# Mutating a minibinder against an MqsA family antitoxin

The binder covers a mixed surface on its target, a bacterial type II toxin-antitoxin system antitoxin of the MqsA family. Loops near the N terminus, strands bearing both glutamates and hydrophobic residues, and a neighboring helix make up the site.

Target sequence: MYKKGDNCPVCSKGSLSEQVITEEFEYKRKKIQVPNYHVFSCNNCKEELVSPKTIRETEKILTDFRRRIDGLLTSSEIKDIRKKIGKTQTEMSSKFGVSPKTFARYENGQVTQSKSMDILLRIININPFILEDIYSQTRTNYEVLGKPSVPCCKEPHLQITYKVRKRAYKGFVKEAEFAA

Starting binder, 74 residues: MSRADRVRRLAALLLAESPGPVREKVERQIKLVQNPRFAGAEVRGWHRAILSLPEAKRQRILELFDELAEAARQ

All structures and outcomes here come from structure prediction, and no binding has been measured. Each candidate is made from the running best and compared with it. Mutations are always in the binder.

## Candidate 1: F38L

F38L ranks lower than the starting design. In its binder loop, F38 rests against target Y2, P9, L16 and L49, whereas leucine reaches only Y2 and P9. Binder helix 2 also loses contacts with target P9 and E47.

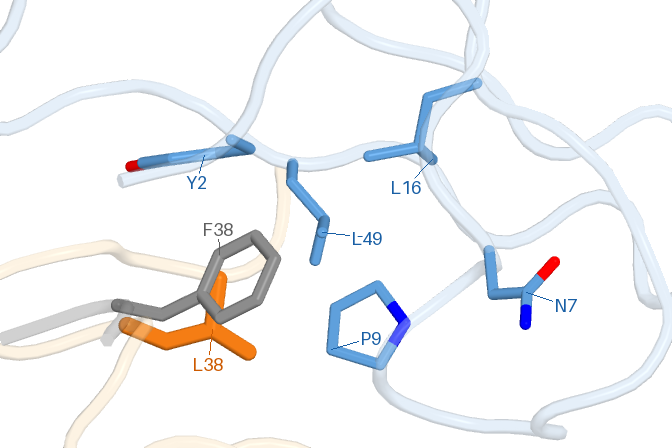
F38L near target Y2, P9, L16 and L49, with the old side chain gray, the new one orange and target residues blue. Here and below, any dashes link polar atoms that lie close in one sampled model; the discussion ignores those that don't recur across predictions.

## Candidate 2: V43I

V43I leaves predicted binding about the same. Both side chains lie against target E47, so the extra carbon at this loop position finds no new partner. Valine stays.

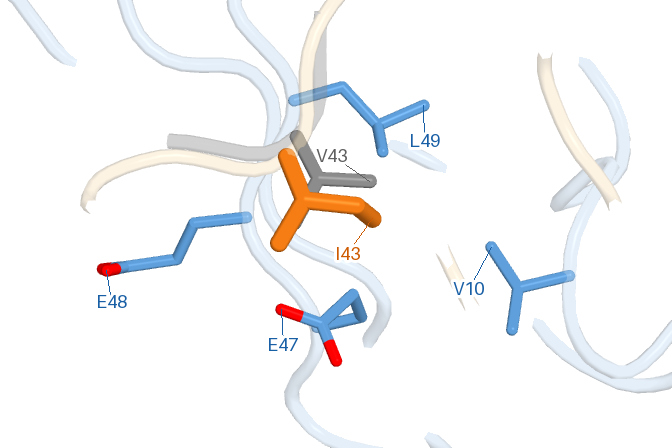
V43I with target V10, E47, E48 and L49.

## Candidate 3: F38M

F38M ranks level with the running best and is not kept. Like leucine, methionine touches target Y2 and P9 but misses L16 and L49. That shared loss cannot explain why only leucine ranks lower.

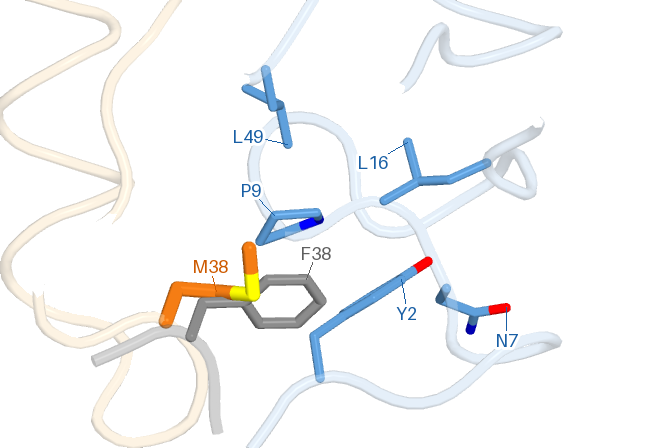
F38M with target Y2, P9, L16 and L49.

## Candidate 4: A41V

The calculation is indifferent to A41V, so alanine stays. Valine keeps this loop position's contact with target Y2 and adds target L49, but binder F38 loses L49, perhaps cancelling the gain.

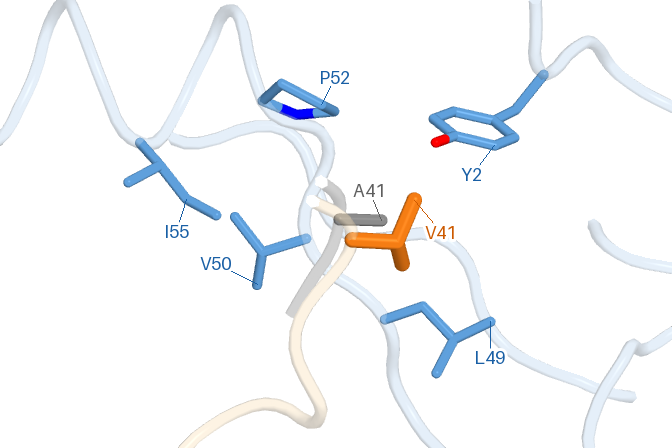
A41V with target Y2, L49, V50 and P52.

## Candidate 5: R28K+L32E

R28K+L32E is a far poorer predicted binder, and the model cannot place it reliably. In binder helix 2, R28 normally pairs with target E47 and touches V10, while L32 covers target P9 and L49. A carboxylate on that hydrophobic patch is a plausible culprit, but neither mutation is tested alone.

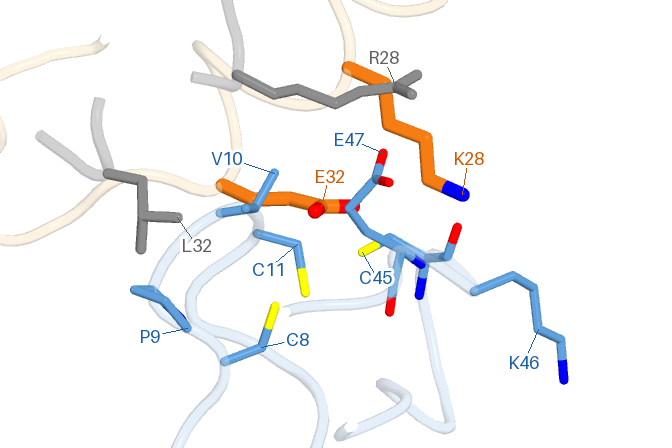
R28K+L32E laid onto the earlier design's pose, near target P9, V10 and E47.

## Candidate 6: R48H

R48H makes little difference to the ranking and is set aside. From binder helix 3, arginine forms a salt bridge with target E23 and a hydrogen bond to the E24 backbone. Histidine instead leans on target F25 and E26, apparently an even trade.

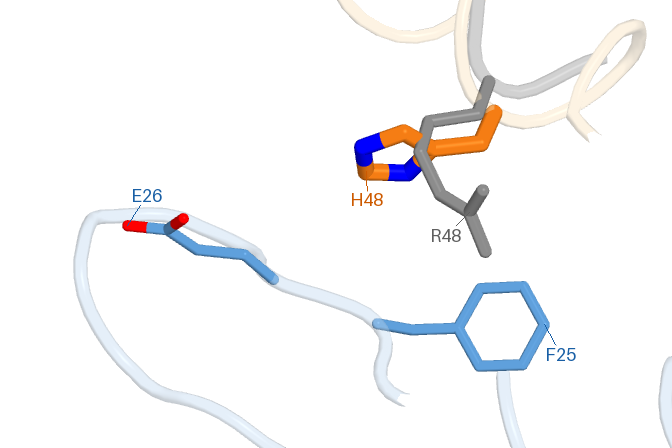
R48H near target F25 and E26, with the old binder laid onto the new pose.

## Candidate 7: A41L+R44F

Predicted binding is much weaker with A41L+R44F. No trustworthy pose emerges, so the new contacts are unknown. Phenylalanine cannot replace the salt bridges from binder loop residue R44 to target E23 and E48, a likely cost, though leucine beside target Y2 may contribute.

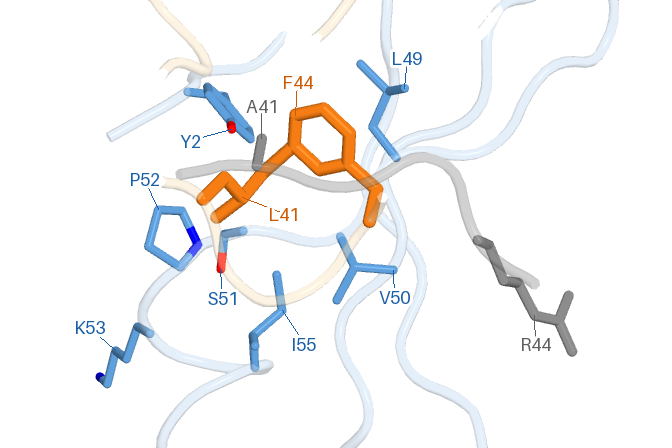
A41L+R44F laid onto the earlier design's pose, near target Y2, L49, V50 and P52.

## Candidate 8: A39W+G40I

A39W+G40I is disfavored by the calculation. The original loop residues only graze the target around P52. Tryptophan finds no lasting partner and isoleucine merely brushes target M1 and P52, so the added bulk seems to buy nothing. Losing glycine may also strain the loop.

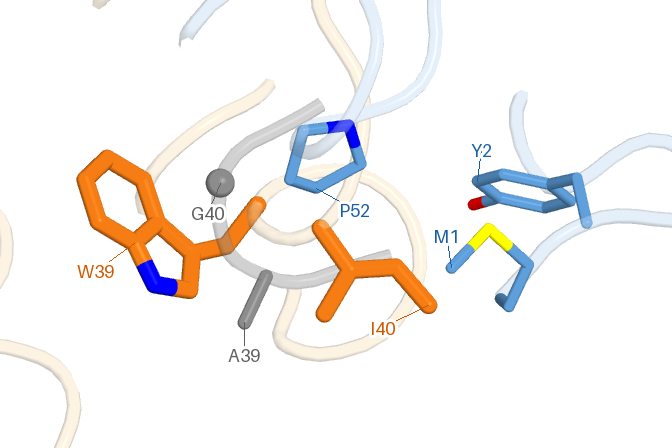
A39W+G40I with target M1, Y2 and P52.

## Candidate 9: R37K

With R37K, expected affinity is essentially unchanged. Lysine preserves the salt bridge from the binder loop to target D6, suggesting that either positive side chain serves. Arginine stays.

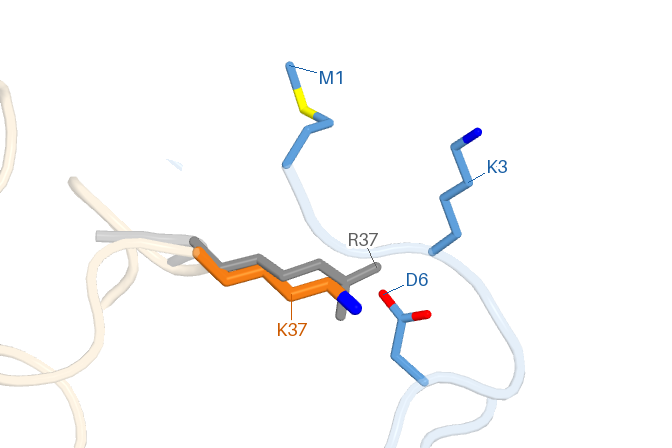
R37K with target M1, K3 and D6.

## Candidate 10: R44I

R44I is expected to reduce affinity. Isoleucine keeps the backbone hydrogen bond to target E48 and still touches E48 and V50, but the salt bridges to E23 and E48 and the V39 contact disappear, and the pose shifts. This acidic spot appears to need arginine's charge and reach.

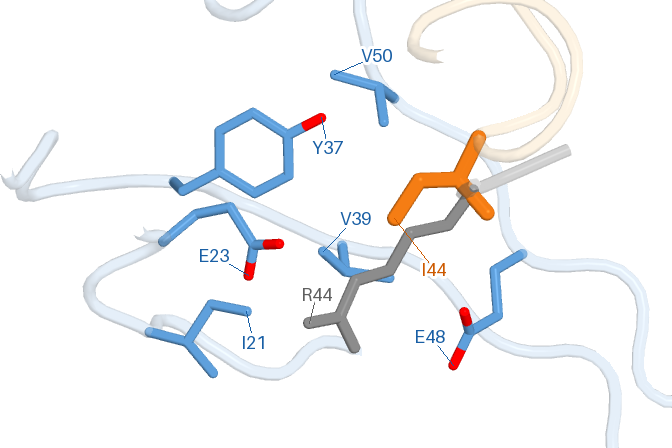
R44I with target E23, V39, E48 and V50.

## Candidate 11: A41F+E42N

A41F+E42N ranks higher and becomes the running best. Where alanine touches only target Y2, phenylalanine spreads across Y2, F40, V50, S51 and P52. Asparagine retains glutamate's backbone hydrogen bond to target V50 and its contact with I55. The ring's broader burial is a plausible cause, but removing a negative charge could also help.

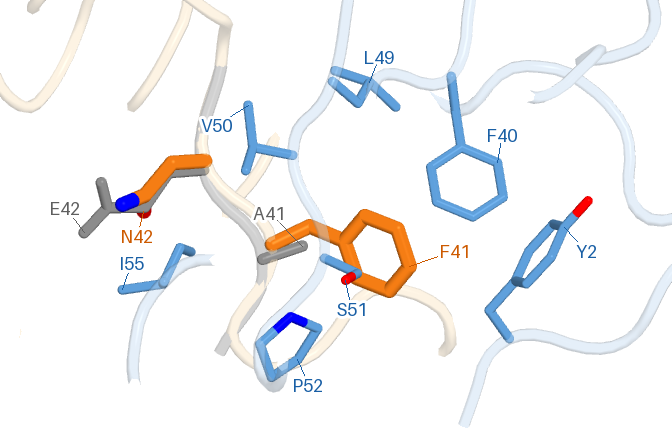
A41F+E42N with target Y2, F40, V50, P52 and I55.

## Candidate 12: F41N

Predicted binding weakens with F41N. The smaller, polar asparagine holds only target Y2, and binder L32 loses target P9 and L49. Because binder N42 is unchanged, this comparison supports a contribution from the ring itself.

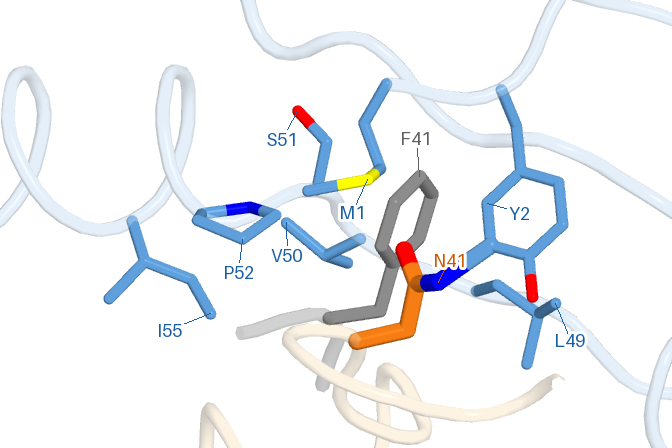
F41N with target Y2, V50, S51 and P52.

## Candidate 13: N35G+R44A

N35G+R44A ranks far lower. Glycine gives up binder loop residue N35's contact with target P9. Alanine keeps the backbone bond to target E48 but loses the E23 and E48 salt bridges, and the pose moves. This echoes R44I, although the blame cannot be divided between the mutations.

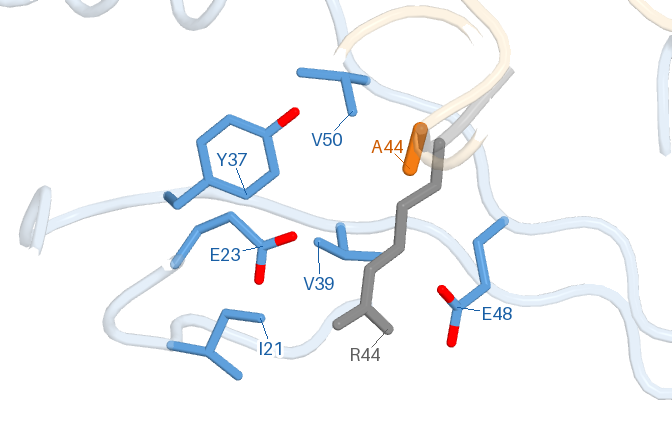
R44A with target E23, V39, E48 and V50.

## Candidate 14: R37L+F41V

The calculation disfavors R37L+F41V. Leucine only skims target M1, losing arginine's salt bridge to D6 and backbone bond to Y2. Valine touches target Y2 and P52 but leaves F40, V50 and S51. Either loss could account for the drop.

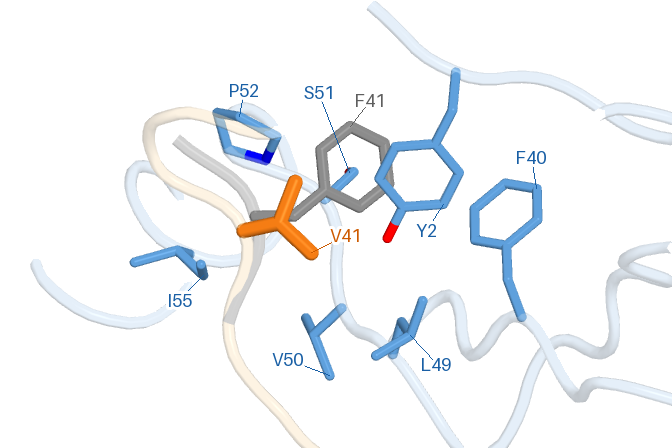
F41V with target Y2, F40, V50 and P52.

## Candidate 15: N42K

N42K is a better predicted binder and is carried forward. Lysine makes the same backbone bond to target V50 and the same I55 contact, so the gain has no obvious local explanation. Positive charge may suit this glutamate-rich face. Elsewhere, binder R44, H47 and R48 add contacts with target V50, L62 and F25, respectively.

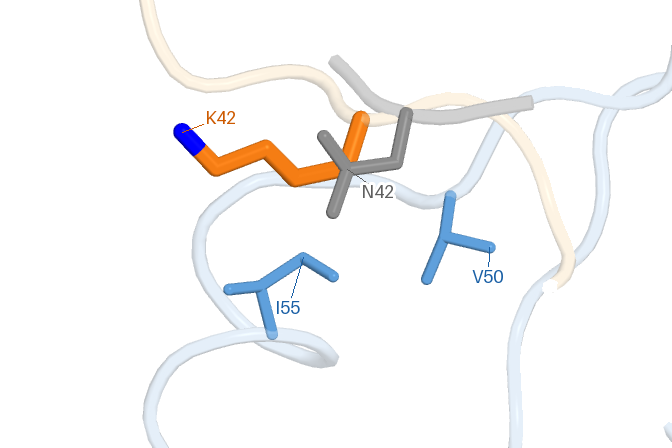
N42K with target V50 and I55.

## Candidate 16: H47Q

H47Q is expected to enhance affinity and becomes the running best. Histidine, in binder helix 3, sits against target I55, T58 and L62. Glutamine keeps I55 and L62, adds F25, and hydrogen-bonds to Y37, T58 and the I55 backbone. Its flexible amide probably satisfies polar groups within this partly hydrophobic site. Binder L51 also gains target F25 and Y27, and binder E55 pairs with target R66.

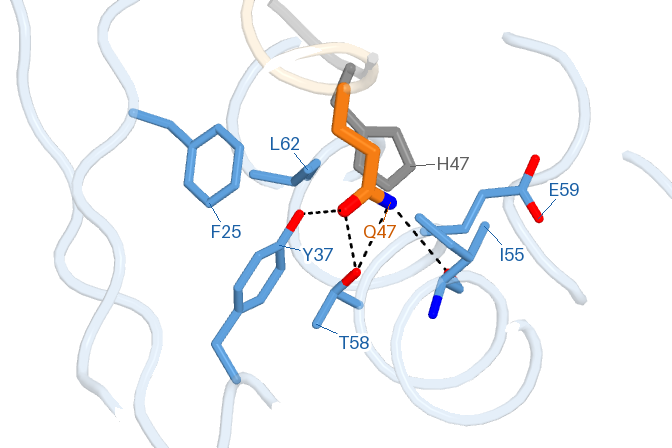
H47Q with target F25, Y37, I55, T58 and L62.

## Candidate 17: R58F

R58F ranks lower. In binder helix 4, R58 lies against target R66 despite their like charges. Phenylalanine keeps the contact without that repulsion, but binder E55 loses contacts with target V111 and T112, and binder Q47 loses its bond to the target I55 backbone. These indirect losses may outweigh any relief.

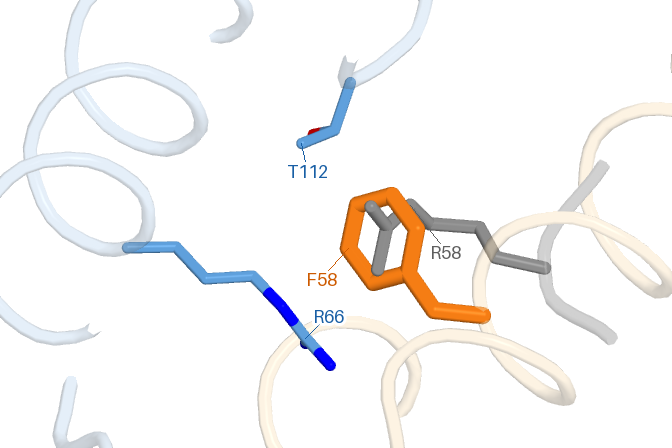
R58F with target R66 and T112.

## Candidate 18: G40F+L51A

G40F+L51A gives weaker predicted binding. Phenylalanine firms up the loop's faint contact with target P52. In binder helix 3, however, alanine abandons leucine's packing against target F25, Y27, F65 and R66, making only a backbone bond to R66. Binder E55's salt bridge to target R66 also goes. Uncovering the aromatic patch is the likelier cost, though it is not isolated.

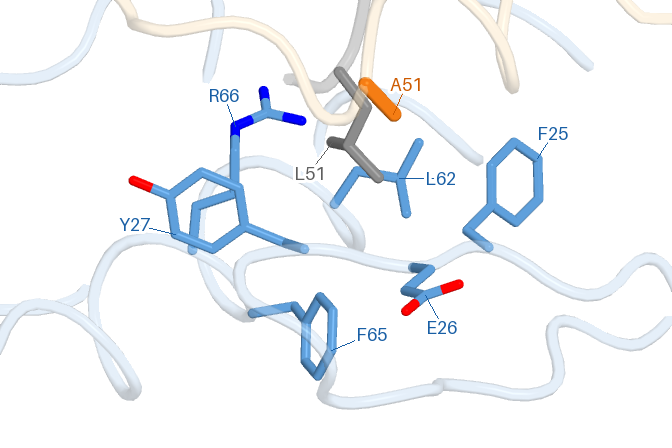
G40F+L51A, showing L51A with target F25, Y27, F65 and R66.

## The overall best

Candidate 16, carrying A41F+E42K+H47Q relative to the start, ranks far higher than the starting design and has a confidently predicted interface.

Final binder: MSRADRVRRLAALLLAESPGPVREKVERQIKLVQNPRFAGFKVRGWQRAILSLPEAKRQRILELFDELAEAARQ

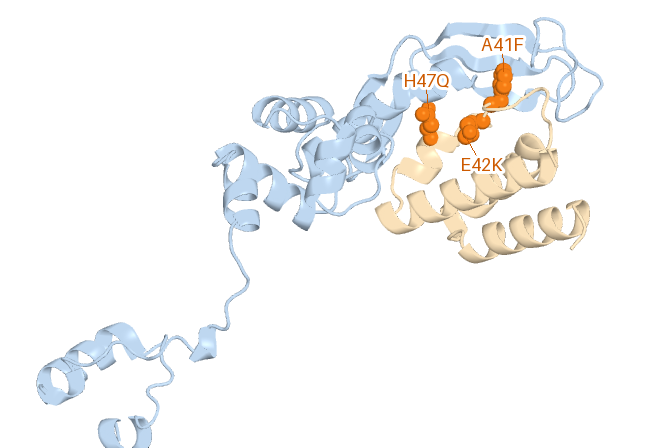
The final complex, with the target pale blue, the binder pale orange and side chains that differ from the start as orange spheres.

## What this target wants from a binder

In the binder loop, the predictions favor an aromatic ring at 41, covering target Y2, F40 and P52, and arginine at 44, bridging target E23 and E48. Backbone hydrogen bonds from 42 and 44 hold this loop to the target strand, with lysine preferred over asparagine at 42. Either arginine or lysine at 37 meets target D6, and phenylalanine or methionine suits 38.

In the binder helices, the calculation favors glutamine at 47 for hydrogen bonds to target Y37 and T58. With less direct evidence, it supports leucines at 32 and 51 against the hydrophobic patches around target P9 and F25, and arginine at 28 beside target E47. Binder E55 and Q59 extend the modelled interface to the target loop around V111.

The predictions argue against replacing binder R44, shrinking F41, leucine at 38, added bulk at 39 and 40 together, and R28K+L32E. They also favor keeping R58 over phenylalanine, a reminder to check neighboring contacts before removing an apparent charge clash.